The target was the Peptidase YpeB-like protein from Arenicella, possibly a single domain of it.

Target sequence: MKHLNTLAAASSLLVATLAPIHSAQAAEVSSAGQAISICKEKAQIAHPDYKMSKSTKIREKRGVYNITLKVITEAENIKAYCKVTKDGEVSYAKA

Starting nanobody (VHH), numbered sequentially along the chain: DVQLVESGGGLVQPGGSLRLSCAASESLLSLGLMAWYRQGPGEQRELVAVIGSRLARDYADSVKGRFTISRDNAKNMVYLLMSNLRPEDTAVYYCNRFRKDPWGQGTQVTVSS

The two are predicted to dock like this:
């Protein structure tokens, strides 16, 4: 009876078979149109009597958008400033 | 007539987490801004979080950094992920269109101290 007992299996570690898809969840803001749309929603959230808004000024530098809105409400017209970063962070303040 | 059905509430210990779900009977895109509200015993209903279809968000100061609102327009679902829960988060939670009536049954969240 002859047995081959000396086969040491070299174990190689394989990288995990499935990696999560992270890039599909990116919330990057890459256009003025996207930034304006987000700012208008912020204005709608901020003002209970909101009717509509229009962008009156936009400046972009290195993917950071500085937007001025005219916000029309039941009570008044409001000037607002909205800053939208490339990563989708938003600051909104009444002027 | 839109129907909004809340689920996912329960009893949880302080520091725990829950995810609330809201199923809409019609397209979330047509409903616009969606929100979670809560009402504790003997308290007035308060806004917790709001999300727009272009993903603008806002939160009550008392939940910032602990709660995350999200939406899945393909499934007509709105979610509230609640982390680091506290006894003061105990309430009935309601999903609704932002600043609209009427209200559903809600889902009870109880954080035991």

Nothing was measured in the lab: every structure was predicted, and every outcome was judged from the computed interface.

## Variant 1: M34L

M34L was likely neutral for binding relative to the reference, the best design so far, which here was the starting nanobody. This CDR1 position made no lasting contact with the target as either methionine or leucine, although the pose shifted. Exchanging similar hydrophobic side chains away from the contact surface seemed to matter little, and M34 stayed.

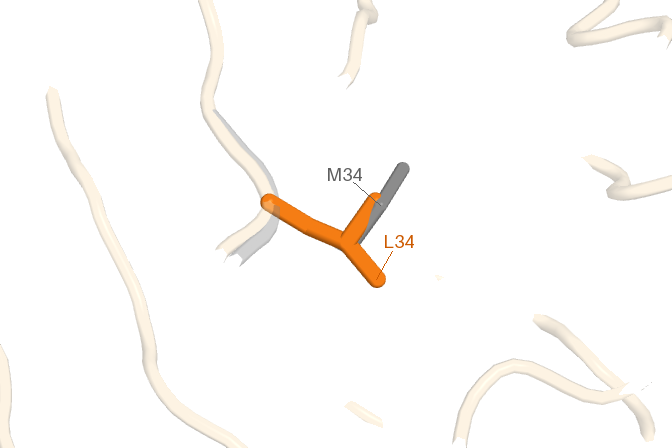
M34L, with the old binder laid onto the new pose, the old side chain gray and the new one orange; target residues, blue in the close-ups, are too distant to be drawn here. Each close-up shows one of several predicted models, with close polar atoms joined by dashes; the text goes by what most predictions agree on, which may be fewer bonds.

## Variant 2: R54G

The R54G change in CDR2 was predicted to be neutral for binding. Arginine had rested against S37 and E41 on a target helix, while its backbone hydrogen-bonded to E41. In a shifted pose, glycine lost the packing but kept the bond, suggesting that the long, charged side chain offered little net benefit. The reference was unchanged.

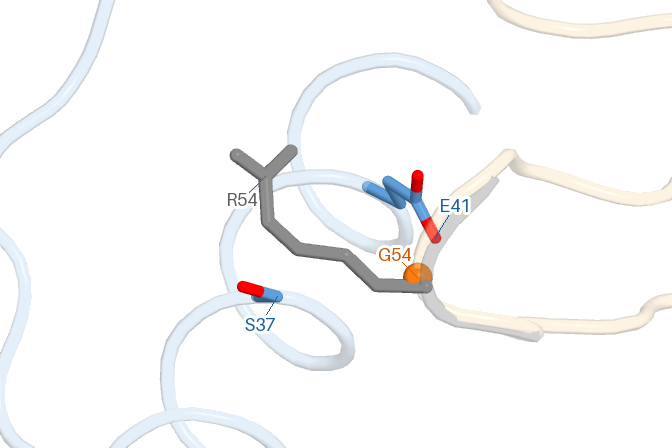
R54G with target S37 and E41, the old binder laid onto the new pose.

## Variant 3: G32N+R57I

Following G32N+R57I, the target was expected to be bound better than by the reference. In CDR1, N32 grazed target E41 and Q44, where glycine had made no consistent contact. In CDR2, I57 kept arginine's backbone hydrogen bond to target K42, and the pose moved. Removing a positive charge near that lysine may have helped, but the swaps came together and neither could be credited alone. This became the reference.

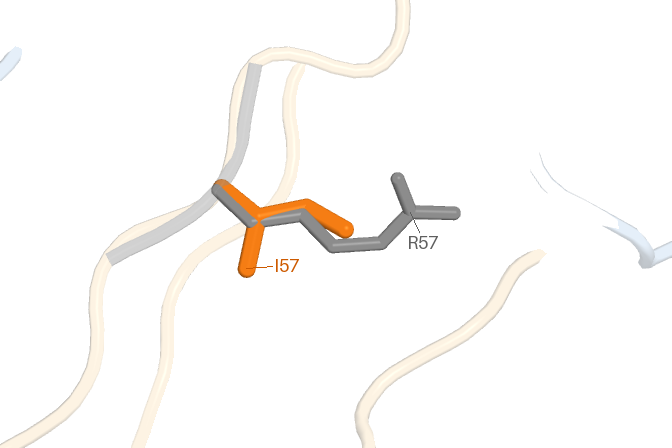
R57I, the old binder laid onto the new pose, with no target residue close enough to draw.

## Variant 4: G52M+S53T

G52M+S53T was likely highly detrimental to binding relative to the reference. In CDR2, G52 had lightly touched target E41, and S53 had hydrogen-bonded to it through both backbone and side chain. The variant could not be placed on the target with confidence. Methionine's bulk or threonine's extra methyl group may have crowded the loop around E41, but their effects could not be separated. Both were dropped.

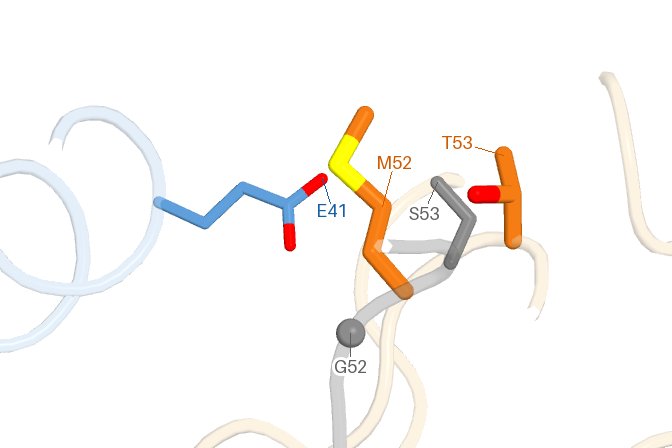
G52M+S53T with target E41.

## Variant 5: V50F

The V50F change was predicted to hurt binding severely. Binder V50, in CDR2, had packed against I45, a hydrophobic residue on the target helix, and phenylalanine gave no reliable pose. Since both side chains are nonpolar, size and shape were the probable problem: an aromatic ring needs more room than valine. V50 was retained.

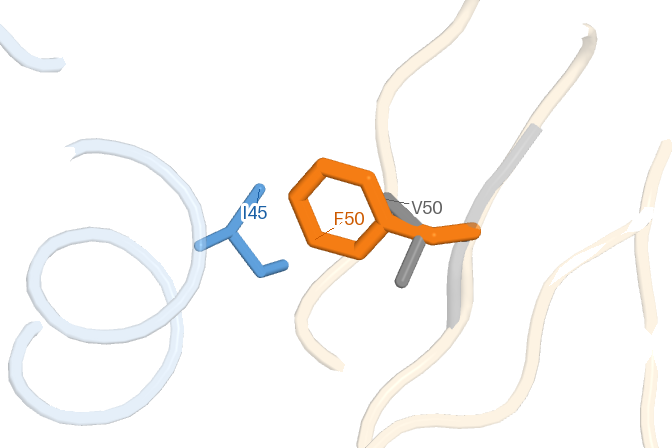
V50F with target I45, the variant laid onto the earlier design's pose.

## Variant 6: L33N

Following L33N, the target was expected to be bound far worse than by the reference. Leucine in CDR1 had lain against target Q44 and I45, whereas the asparagine variant had no dependable placement. Asparagine is fairly similar in size but polar, which pointed to a need for hydrophobic packing here. The swap was discarded.

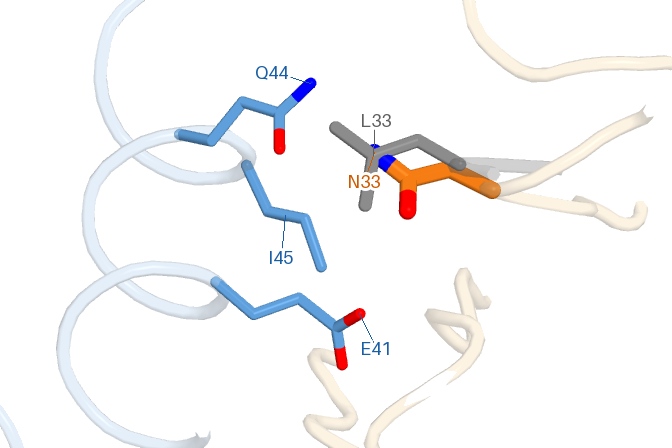
L33N with target E41, Q44 and I45.

## Variant 7: A56Y

A56Y was likely very damaging to binding relative to the reference. This CDR2 alanine had sat against target E41 and K42, with a backbone hydrogen bond to E41. Tyrosine left the pose uncertain. A methyl group lets the backbone approach the helix closely, and a large ring may have prevented that. A56 stayed.

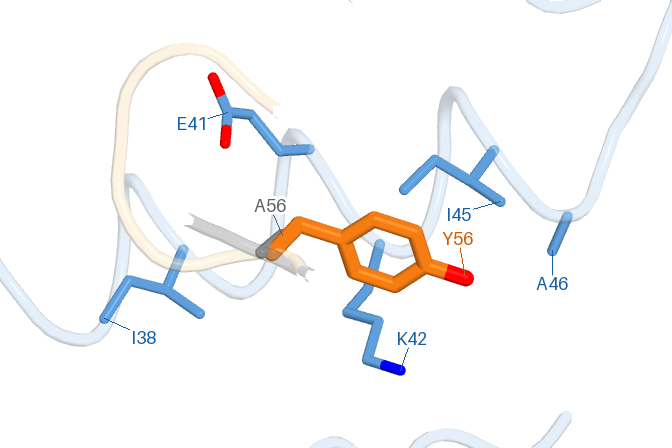
A56Y with target I38, E41, K42, I45 and A46, the variant laid onto the earlier design's pose.

## Variant 8: R99N

The R99N change in CDR3 was predicted to hurt binding. Arginine had hydrogen-bonded to the backbone of target I45 and leaned on P48, in the loop after the helix. Asparagine held no lasting contact, and the pose shifted. It can donate hydrogen bonds too, but was probably too short to reach. R99 was kept.

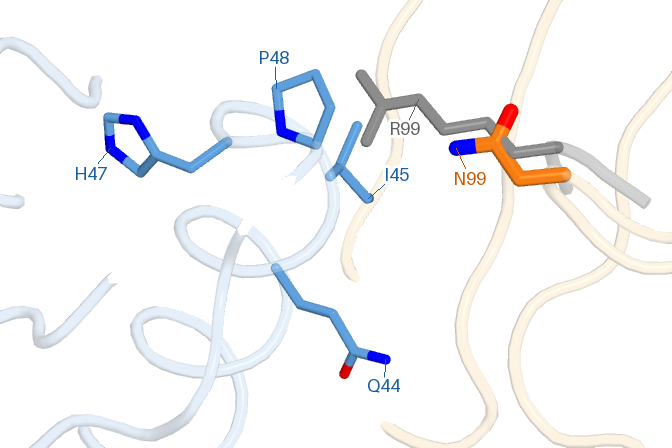
R99N with target Q44, I45, H47 and P48.

## Variant 9: R54G

Following R54G, now made in the G32N+R57I background, the target was expected to be bound about as well as by the reference. Packing against target S37 and E41 again disappeared while the backbone bond to E41 survived. The pose moved, and binder S53 lost its side-chain hydrogen bond to E41. Backbone bonding seemed to matter more than either lost interaction. The swap was not carried forward.

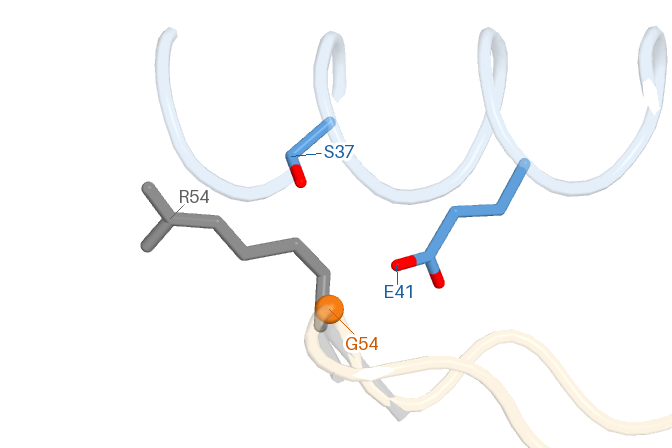
R54G with target S37 and E41, the old binder laid onto the new pose.

## Variant 10: L55M

L55M was likely neutral for binding relative to the reference. Despite a shift in pose, leucine and methionine both engaged target E41 through a backbone hydrogen bond. Neither CDR2 side chain packed against the target, which may explain why they were interchangeable. The reference stood.

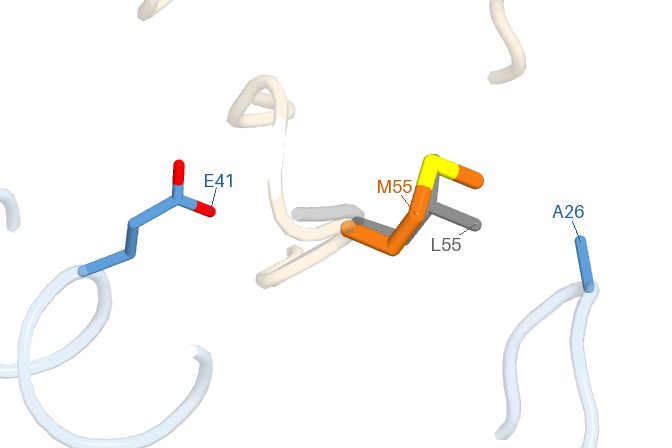
L55M with target A26 and E41, the old binder laid onto the new pose.

## Variant 11: R99K

The R99K change was predicted to weaken binding. In a shifted pose, lysine only brushed target P48 and lacked arginine's hydrogen bond to the I45 backbone. Positive charge alone appeared insufficient, perhaps because arginine's flat guanidinium group reaches farther and offers more ways to bond. The swap was set aside.

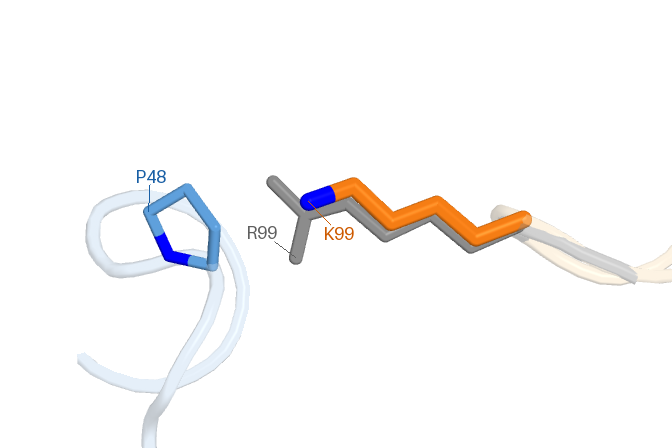
R99K with target P48, the old binder laid onto the new pose.

## Variant 12: L33G

Following L33G, the target was expected to be bound much worse than by the reference. Glycine removed the side chain that had covered target Q44 and I45, and no trustworthy pose emerged. Together with L33N, this suggested that the position needed a substantial nonpolar side chain. L33 remained.

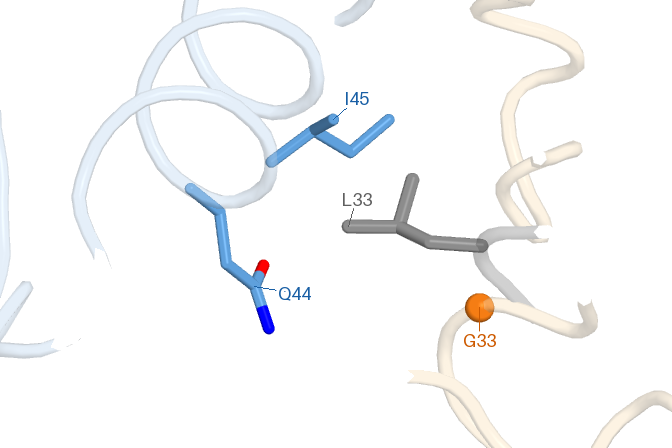
L33G with target Q44 and I45.

## Variant 13: R99P

R99P was likely detrimental to binding relative to the reference. The pose changed, and both the bond to the target I45 backbone and the packing on P48 were lost. Proline cannot donate a hydrogen bond and may also have constrained CDR3, though losing arginine's contacts was the feature shared with R99N and R99K. It was not adopted.

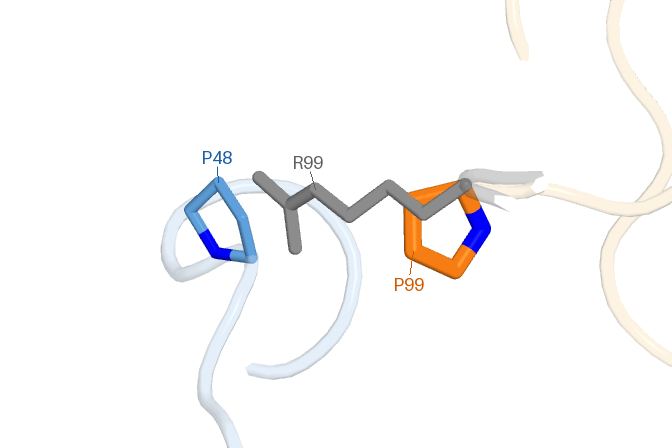
R99P with target P48, the old binder laid onto the new pose.

## Variant 14: D58E

The D58E change in CDR2 was predicted to be neutral for binding. Aspartate had only skimmed target K42 and I45, while the longer glutamate formed a salt bridge with K42 and packed against I45. The contacts did not explain the lack of gain, although exposed salt bridges often add little because water competes for both charges. D58 stayed.

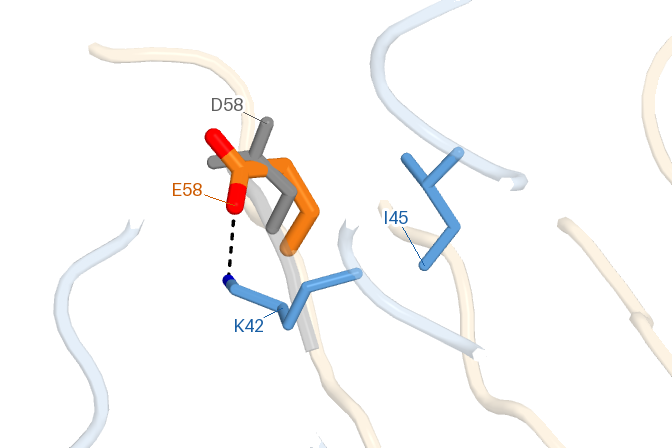
D58E with target K42 and I45.

## Variant 15: I57E

Following I57E, the target was expected to be bound worse than by the reference. The backbone hydrogen bond to target K42 persisted, and glutamate gained no salt bridge, so the contacts left the decline unexplained. This CDR2 position may prefer an uncharged, branched side chain. I57 was retained.

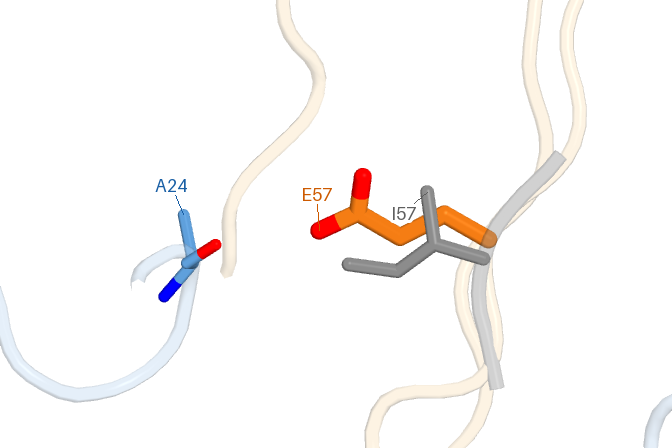
I57E with target A24.

## Variant 16: L55G

L55G was likely beneficial for binding relative to the reference. Glycine kept leucine's backbone hydrogen bond to target E41, while binder S53 lost its side-chain bond to that residue, so no new contact accounted for the gain. Glycine may have let CDR2 turn around E41 with less strain than leucine or methionine allowed. This became the reference.

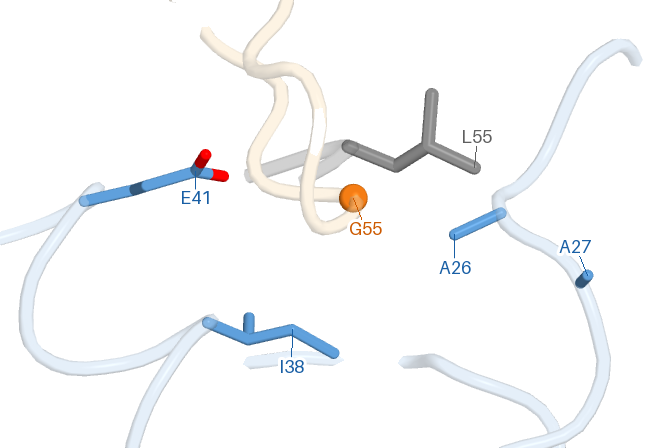
L55G with target A26, A27, I38 and E41.

## Variant 17: N32S

The N32S change was predicted to be neutral for binding. Asparagine's faint contacts with target E41 and Q44 vanished with serine, and the pose shifted. These CDR1 contacts therefore seemed dispensable, at least in this background. The reference kept N32.

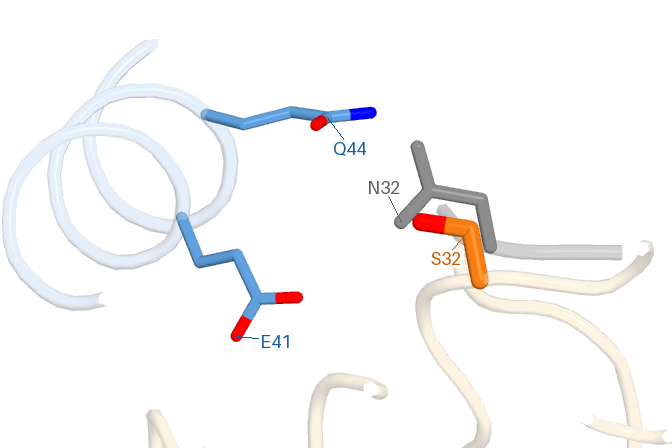
N32S with target E41 and Q44.

## Variant 18: R54A

Following R54A, the target was expected to be bound better than by the reference. Alanine preserved the backbone hydrogen bond to target E41 and the packing against S37 and E41, and it also met I38. A methyl group may have fitted the helix more snugly than arginine while supplying packing that glycine lacked, though R54G had been tried only before L55G. The swap was kept.

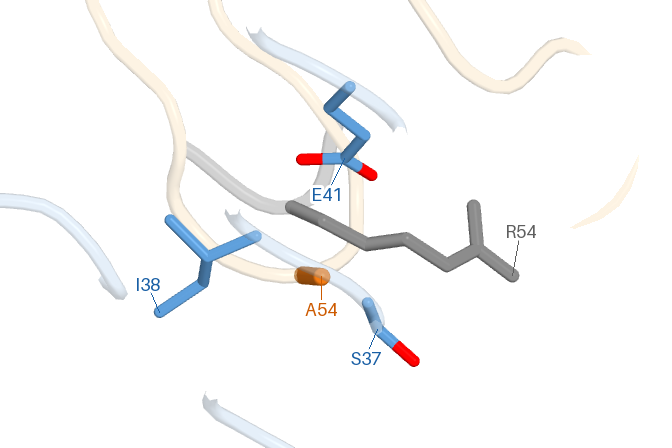
R54A with target S37, I38 and E41.

## The resulting design

The best design overall carried G32N+R54A+L55G+R57I. It was predicted to bind far better than the starting nanobody, with moderate confidence in the modelled interface.

Final sequence: DVQLVESGGGLVQPGGSLRLSCAASESLLSLNLMAWYRQGPGEQRELVAVIGSAGAIDYADSVKGRFTISRDNAKNMVYLLMSNLRPEDTAVYYCNRFRKDPWGQGTQVTVSS

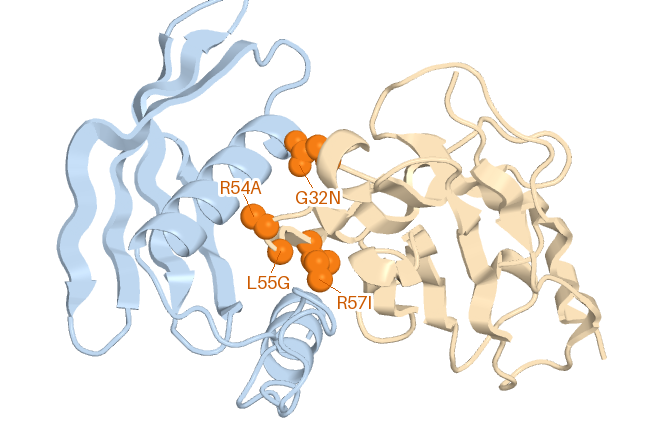
The final complex, with the target pale blue, the binder pale orange and side chains that differ from the start shown as orange spheres.

## What the predictions favored

The predictions favored a compact CDR2 held against the target helix. Binder S53, A54, G55 and A56 all made backbone hydrogen bonds to target E41, and I57 made one to K42. The S53 side chain also bonded to E41 in the final model, though it had seemed dispensable along the way. Small residues suited binder positions 54 to 56, with alanine, glycine and alanine respectively, and isoleucine outperformed glutamate at 57.

Target I45 called for well-fitted nonpolar partners, supplied by binder L33, V50 and F98, the last of which was never varied. Near the end of the helix, the models preferred arginine at binder position 99, which finally bonded to the backbone of target Q44 and I45 and rested on P48.

The changes to avoid in the binder were aromatic bulk at 50 or 56, the combined G52M+S53T swap, asparagine or glycine at 33, glutamate at 57, and lysine, asparagine or proline at 99. Conservative swaps at 32, 34 and 58 made little predicted difference, even when one added a salt bridge.